# Fitting a minibinder to a CpXC domain-containing protein

A tryptophan sits in a loop of the target, a CpXC domain-containing protein from Thermococci. Beside it run a strand that a binder can pair with and helices bearing both nonpolar and acidic side chains. All effects on binding described here are estimated from modeled structures, and none has been tested by experiment.

Target sequence: MAKCPVCGASLDWRDLIEQMLTLENAEDIFKDREEFLGKLKEFTFKCPVCGEEFLGKYLPMDEAEKVFELLNDFKGSIDWDNRKVRIRLNQLLALDKMLEEWDRRVKNVGHK

Starting binder: GPNPMTRAAYRRLFVSIPIVIMRVLRRTRGAKHRRRRIKRLVVAELTRLLPGIPVEVLSDGEQ

Predicted structure:
């Protein structure tokens, strides 16, 4: 679970990733796992709850890696040359199984 | 009209798709007619966020 290291609030990865969109080569770093994680660790996020800044290295890297995988599961569904999106339903359902396992694992990590 | 994808539009399209999909999948868990609802919601949400960009969700037999 992503939490603000200053105030402890639970953070939505959508909000965090949207902040990273200010990077000049964001589309390239979201395609490369090591580049994404490296840039995330050094990025200065702003907590949407308390307003304080914090470095991304204090966020859970195992969750950041899953966010990267989610962002890239659909790269073949986007036709960048023709500016259209085509997604296969079975791809969505396969992702749902992964998300269900992820949600269960995150809850269990908080108990240990 | 102008057709080149701006850097901001490209970033929003790339990032918004998986995030919208994750939200739809979590919100529809346990719903009646979930497959149809997923298709409808994903198309609706992505079309709203990315105006002017055609969005399709294809069933297994479609090409």

That tryptophan, target Trp80, meets Tyr10 and Phe14 of the binder's first helix. Binder Arg29 and Arg34 form salt bridges with target Asp96, while binder residues 54 to 58 pair their backbone with the target's strand.

## Variant 1: P54S/V57R/E62F

What follows from three changes in and around the binder's strand?

Prediction: The variant scores far below the start. Originally, binder Pro54 rests on target Lys84, Val57 on target Leu89 and Leu92, and the Glu62 backbone bonds to target Arg88. The variant cannot be placed reliably. Forcing a charge against two leucines is a plausible cause, though not an isolated one.

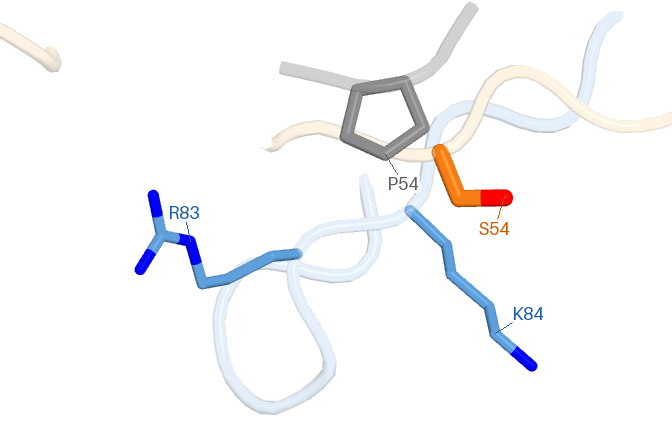
P54S beside target Arg83 and Lys84, with the old side chain gray, the new one orange and target residues blue. The close-ups each come from a single predicted structure, whose polar contacts are dashed; the description keeps to bonds found in a majority of the models.

## Variant 2: N3Q/R7N/L25M

How does a flexible methionine fare in the first helix, alongside two polar swaps?

Prediction: The changes are tolerated, without gain. Binder positions 3 and 7 hold no lasting contact before or after. Met25 keeps leucine's contacts with target Asp96 and Leu99 and trades Leu95 for Leu92 and Leu93, suggesting that this patch accepts either nonpolar shape.

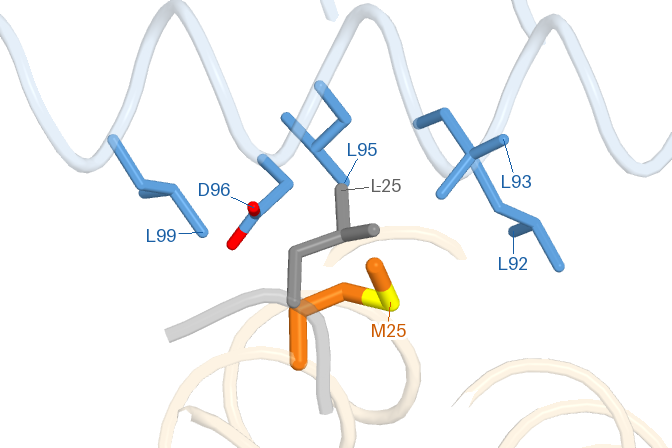
L25M among target Leu92, Leu93, Leu95, Asp96 and Leu99.

## Variant 3: Y10N/R11L/E62D

What if the first helix gives up a ring and a charge, and the tail's acid shortens?

Prediction: The variant draws level with the start. Binder Asn10 still meets target Trp80. Leu11 replaces a hydrogen bond to the target's Glu24 backbone with packing against Leu21, Ala26, Glu27 and Phe30, while binder residue 62 releases target Arg88. The gains and losses may cancel.

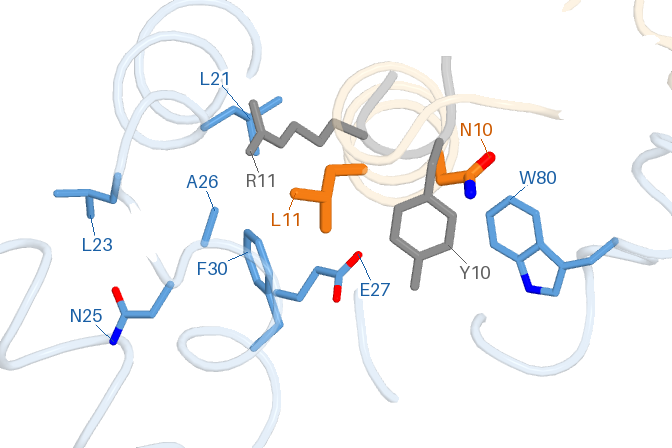
R11L and Y10N with target Leu21, Ala26, Glu27, Phe30 and Trp80.

## Variant 4: Y10R/F14I/I17F

Does it matter where the first helix carries its aromatic rings?

Prediction: This rearrangement makes no clear difference. Binder Arg10 and Ile14 both stay against target Trp80. Phe17 keeps target Val85 and exchanges Ile78 for Phe74 and Ile87, so the helix still covers nonpolar surface.

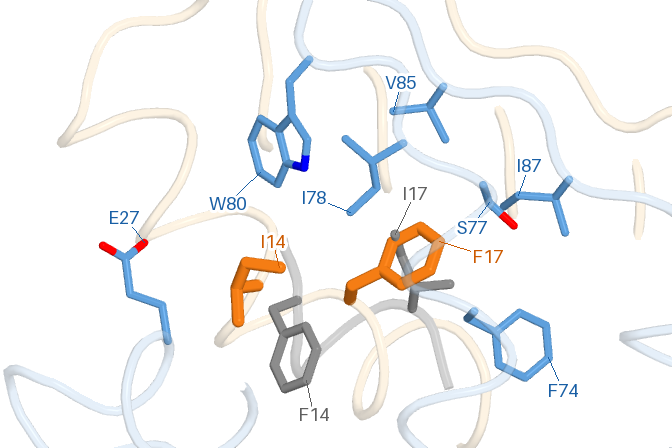
F14I and I17F with target Glu27, Phe74, Ile78, Trp80, Val85 and Ile87.

## Variant 5: R34N/V55I/S59E

What happens when the second helix loses an arginine and the strand region gains bulk and charge?

Prediction: The variant scores alongside the start. Binder Asn34 gives up the salt bridge to target Asp96, which therefore looks dispensable here. Ile55 lies on target Val85 as valine does, and binder residue 59 remains peripheral.

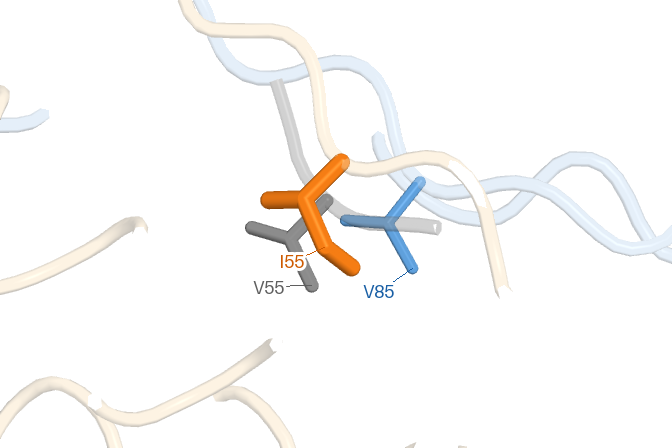
V55I next to target Val85.

## Variant 6: R7T/R23W

How do threonine and tryptophan compare with two arginines of the first helix?

Prediction: Neither version comes out ahead. The arginines have no stable partner on the target. Binder Thr7 only grazes target Glu27, and Trp23 finds no lasting contact for its large ring.

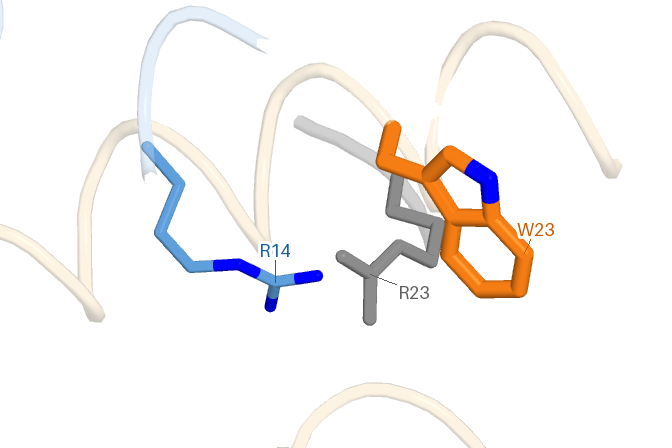
R23W with target Arg14.

## Variant 7: R7Y/R11L

And if tyrosine and leucine replace the arginines early in that helix?

Prediction: The pair is neutral. Binder Tyr7 reaches target Glu27, and Leu11 again swaps the bond to target Glu24 for contact with Ala26, Glu27 and Phe30. Extra packing here brings no evident advantage.

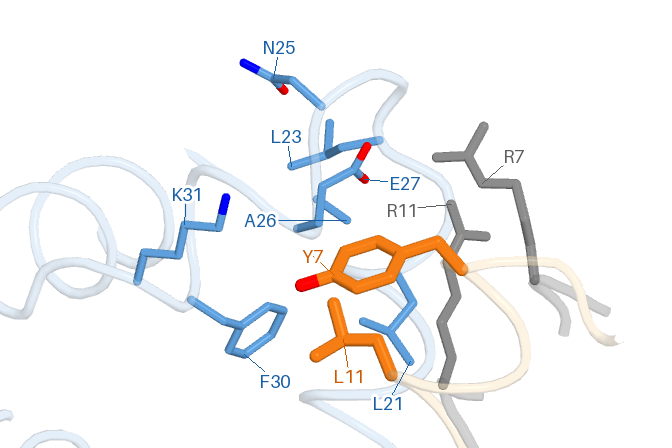
R11L and R7Y near target Ala26, Glu27 and Phe30.

## Variant 8: R29E/R35P/V57S

What comes of a charge reversal, a helix proline and a serine in the strand?

Prediction: A large loss results, with no dependable bound arrangement. In the start, binder Arg29 bridges to target Asp96 and Asp103, Arg35 leans on target Leu93, and Val57 covers target Leu89 and Leu92. Glutamate could be repelled by those acids, proline could distort the second helix, and serine offers leucines little. Any of these may contribute.

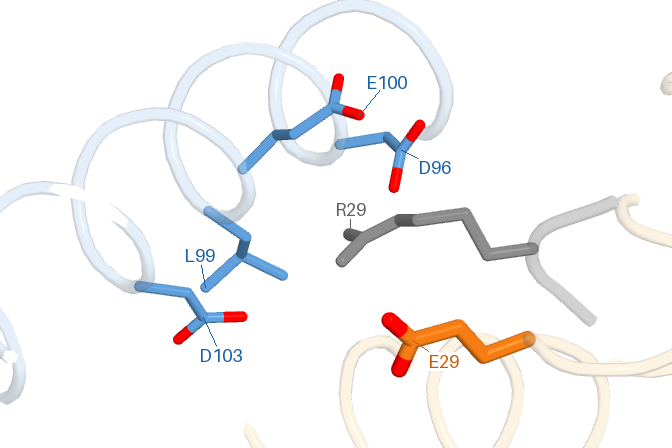
R29E laid onto the earlier design's pose, with target Asp96, Leu99, Glu100 and Asp103.

## Variant 9: R11F/L25N/R26H

Suppose the first helix takes phenylalanine near one end, and asparagine and histidine near the other?

Prediction: This is a poorer predicted binder than the start, and its placement is uncertain. Binder Arg11 originally bonds to target Glu24, while Arg26 has no regular partner. Leu25 nestles against target Leu95 and Leu99, so polar asparagine there is a reasonable, unproven suspect.

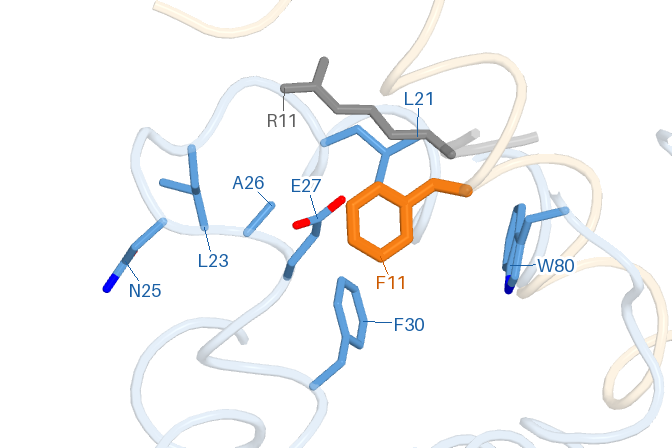
R11F with target Leu21, Ala26, Glu27, Phe30 and Trp80.

## Variant 10: Y10D/R11F/V15W

How does the site respond to an acid and two large rings?

Prediction: All three together are tolerated, and the start remains the running best. Binder Asp10 largely loses tyrosine's contact with target Trp80. Phe11 settles against target Ala26, Glu27 and Phe30, and Trp15 adds target Leu71 to valine's partners, Leu21 and Phe30. There appears to be room for bulk here.

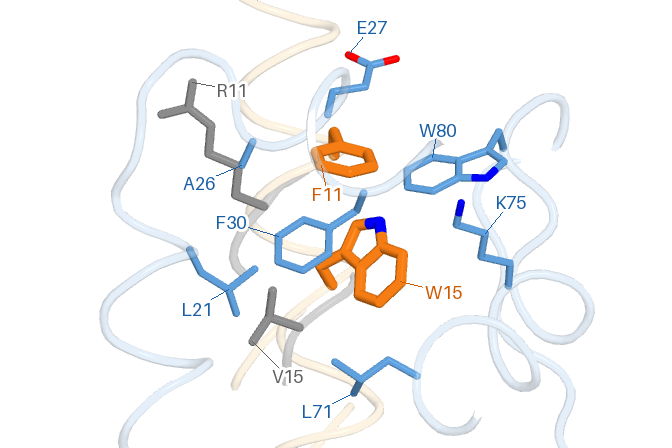
V15W and R11F with target Leu21, Ala26, Glu27, Phe30 and Leu71.

## Variant 11: A9E/E56S

What if the first helix gains a glutamate and the strand loses one?

Prediction: The variant comes out ahead and becomes the running best. Unlike alanine, binder Glu9 engages the target, forming a salt bridge with Arg83. Ser56 loses the bridge to target Arg86 but retains the backbone bonds to Val85 and Ile87. Binder Met5 also now meets target Ile78 and hydrogen-bonds through its backbone to Trp80. A closer hold on this loop may explain the gain, and both changes carry forward.

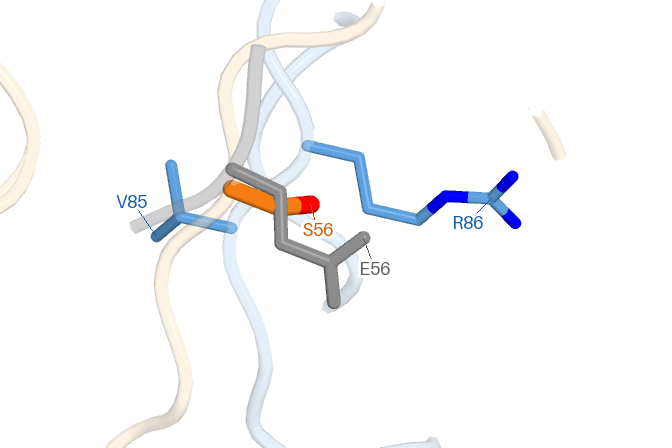
E56S beside target Val85 and Arg86.

## Variant 12: R26W/I53E/Q63E

Where do a helix tryptophan and two loop glutamates leave the design?

Prediction: It falls far behind the running best, in which binder Arg26 now bridges to target Asp12, close to Arg14. Trp26 keeps only the Arg14 contact. Binder Glu53 gains a bridge to target Arg83 but leaves Lys84, and Glu63 drops a backbone bond to target Arg86. Binder Met5 also loses target Ile78 and Trp80, so the new bridge apparently cannot offset the wider losses.

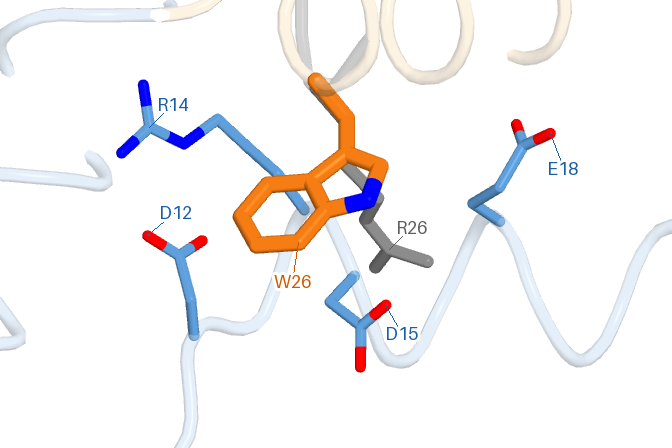
R26W, with the old binder laid onto the new pose, near target Asp12, Arg14, Asp15 and Glu18.

## Variant 13: K39M/V42R/P54I

What about relocating a positive charge within the second helix and replacing the proline before the strand?

Prediction: The combination is severely damaging, and no trustworthy complex emerges. Beforehand, binder Lys39 touches target Leu89, Val42 skims target Ile87 and Leu92, and Pro54 bonds to the target's Val85 backbone. Arginine may crowd a nonpolar space, or the strand may need proline's rigidity.

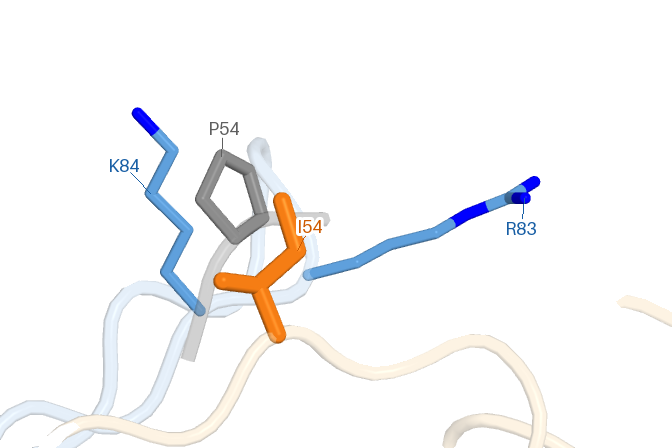
P54I with target Arg83 and Lys84.

## Variant 14: M5R/I19P/R26I

How does an arginine in the opening loop combine with proline and isoleucine in the first helix?

Prediction: The variant scores below the running best. Binder Arg5 abandons methionine's contacts with target Ile78 and Trp80 and sits near like-charged Arg83, whose bridge to binder Glu9 disappears. Pro19 meets target Arg14 instead of Leu21, and binder Ile26 disengages. Repulsion and helix strain are both plausible.

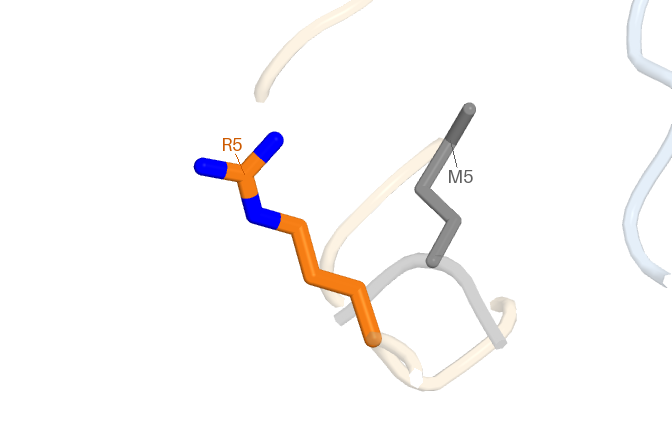
M5R, with the old binder laid onto the new pose and no target residue near enough to draw.

## Variant 15: Y10Q/R11Y/I53W

What does a loop tryptophan do when the helix's tyrosine also shifts by one position?

Prediction: The result is essentially a tie. Binder Trp53 adds target Trp80 and Val85 to isoleucine's partners. Gln10 keeps target Trp80 but not Ile78, and Tyr11 trades a bridge to target Glu27 for packing against it and Phe30. Binder Met5 loses target Ile78 and Trp80, perhaps offsetting the additions.

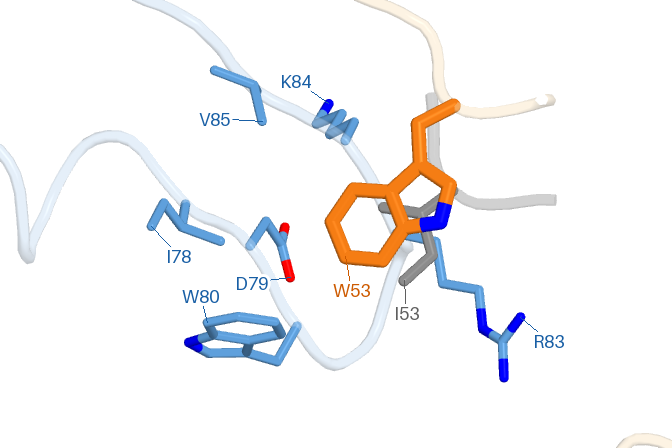
I53W among target Ile78, Trp80, Arg83, Lys84 and Val85.

## Variant 16: L13A/I19R/R26E

What if the first helix trims a leucine, adds one charge and reverses another?

Prediction: A large predicted gain makes this the running best. Binder Arg19 keeps isoleucine's contact with target Leu21 and adds a salt bridge to Glu18. Glu26 forfeits the bridge to target Asp12 but removes a positive charge beside Arg14, which it only brushes. Ala13 meets target Ile78 where leucine meets Val85, and the binder's opening loop gains contacts with target Trp80 and Asp81. Better charge matching probably helps, though the three changes share the credit.

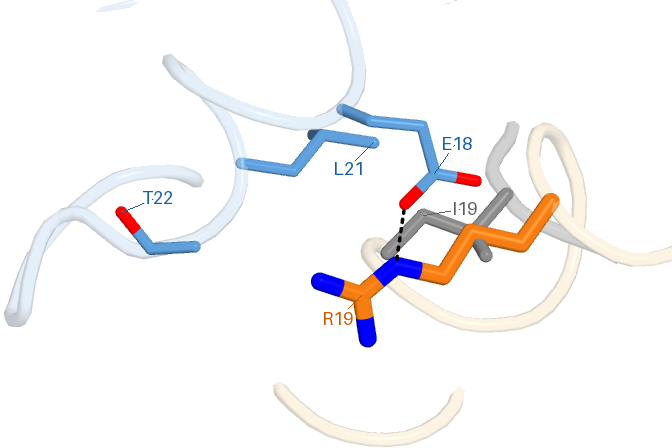
I19R with target Glu18, Leu21 and Thr22.

## Variant 17: I21S/I53V/S59D

What is the effect of shrinking two isoleucines and adding an aspartate after the strand?

Prediction: The variant scores above the running best and replaces it. Binder Ser21 gives up most of isoleucine's contact with target Phe74, Ile87 and Leu92. Val53 stays on target Arg83 and Lys84, and binder Asp59 remains marginal. These contacts do not explain the gain. The helix may settle differently, since binder Ile17 now reaches target Ile87, and Met22 reaches target Leu95 and Leu99.

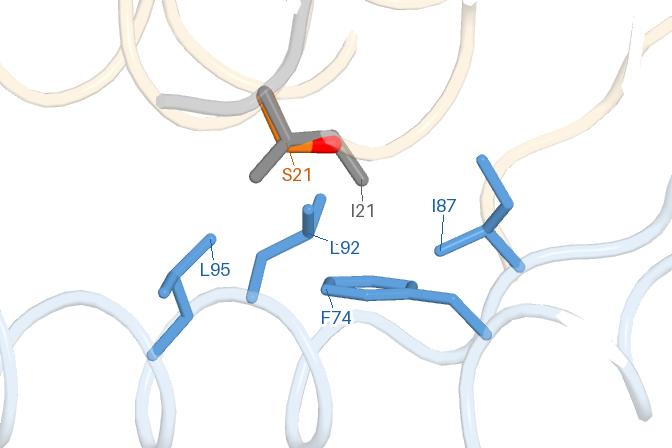
I21S with target Phe74, Ile87, Leu92 and Leu95.

## Variant 18: A13Q/E26D

How much does it matter if one helix side chain lengthens and another shortens?

Prediction: This is a much poorer predicted binder. Yet binder Gln13 keeps target Ile78 and adds Val85, and Asp26 bridges to target Arg14, as Glu26 now does in the running best. Binder Pro4 loses target Asp81, and binder Gly52 and Val53 lose target Arg83. That hints at a disturbed fit, but hardly accounts for so large a loss.

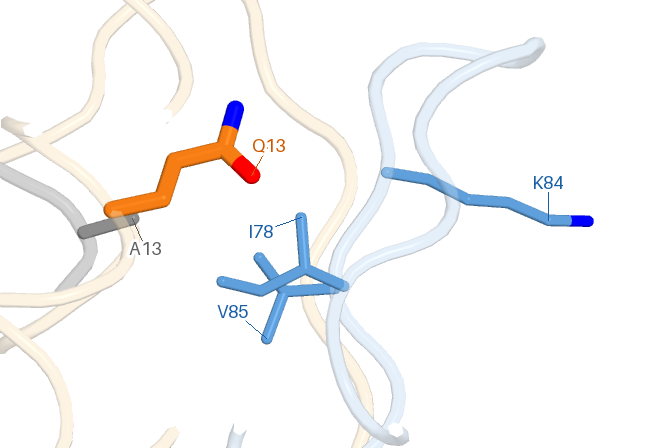
A13Q near target Ile78, Lys84 and Val85.

## Variant 19: I38L/S56Y

What do a leucine in the second helix and a tyrosine on the strand bring?

Prediction: They leave the standing unchanged and are not kept. Binder Leu38 engages target Leu89 more fully than isoleucine, although binder Val57 loses target Leu92. Tyr56 lies against target Arg86 and preserves the backbone pairing, which may matter more than this side chain.

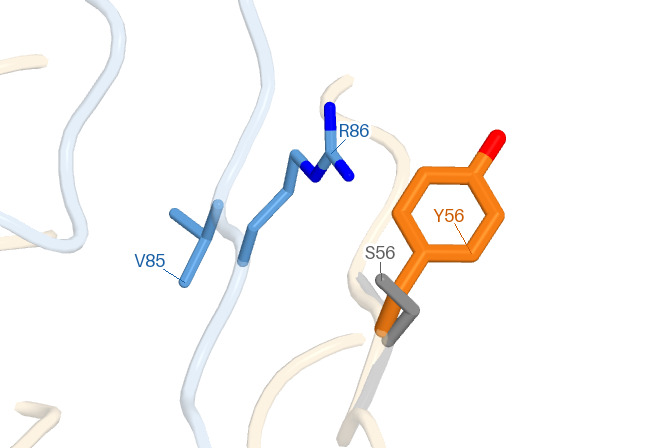
S56Y beside target Val85 and Arg86.

## The overall best

Variant 17 is the best predicted binder, far ahead of the start, and carries A9E/L13A/I19R/I21S/R26E/I53V/E56S/S59D.

Final binder: GPNPMTRAEYRRAFVSIPRVSMRVLERTRGAKHRRRRIKRLVVAELTRLLPGVPVSVLDDGEQ

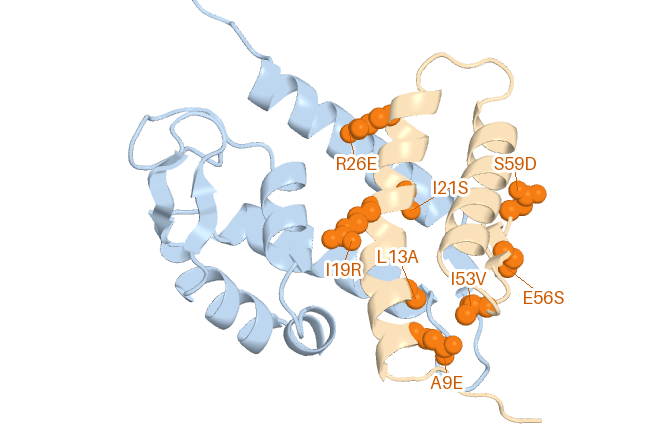
The whole final complex, with the target pale blue, the binder pale orange and side chains that differ from the start as orange spheres.

## What does this target want from a binder?

The predictions favor a strand paired with the backbone of target Val85, Ile87 and Leu89, with binder Pro54 leading in and nonpolar Val57 facing the target's leucines. Alongside it, binder Phe14, Val15, Ile17, Pro18, Met22 and Leu25 form a nonpolar helix face, with some freedom of shape. At the tryptophan loop, the favored design sets binder Met5 and Tyr10 against target Ile78 and Trp80. Its side chains at binder positions 13, 21 and 53 are small, although each arrives with other changes.

Around this core, the models favor complementary charges: binder Glu9 for target Arg83, Arg19 for target Glu18, Glu26 for target Arg14, and Arg29 for target Asp96, Glu100 and Asp103.

Combinations predicted to fare poorly put proline into a helix at binder position 19 or 35, polar groups at 25, 42 or 57, or a charge matching the target's at 5 or 29. Replacing Pro54, and the sets A13Q/E26D and R26W/I53E/Q63E, also call for caution. Added bulk at binder positions 11 and 15 can be accommodated, but brings no predicted gain.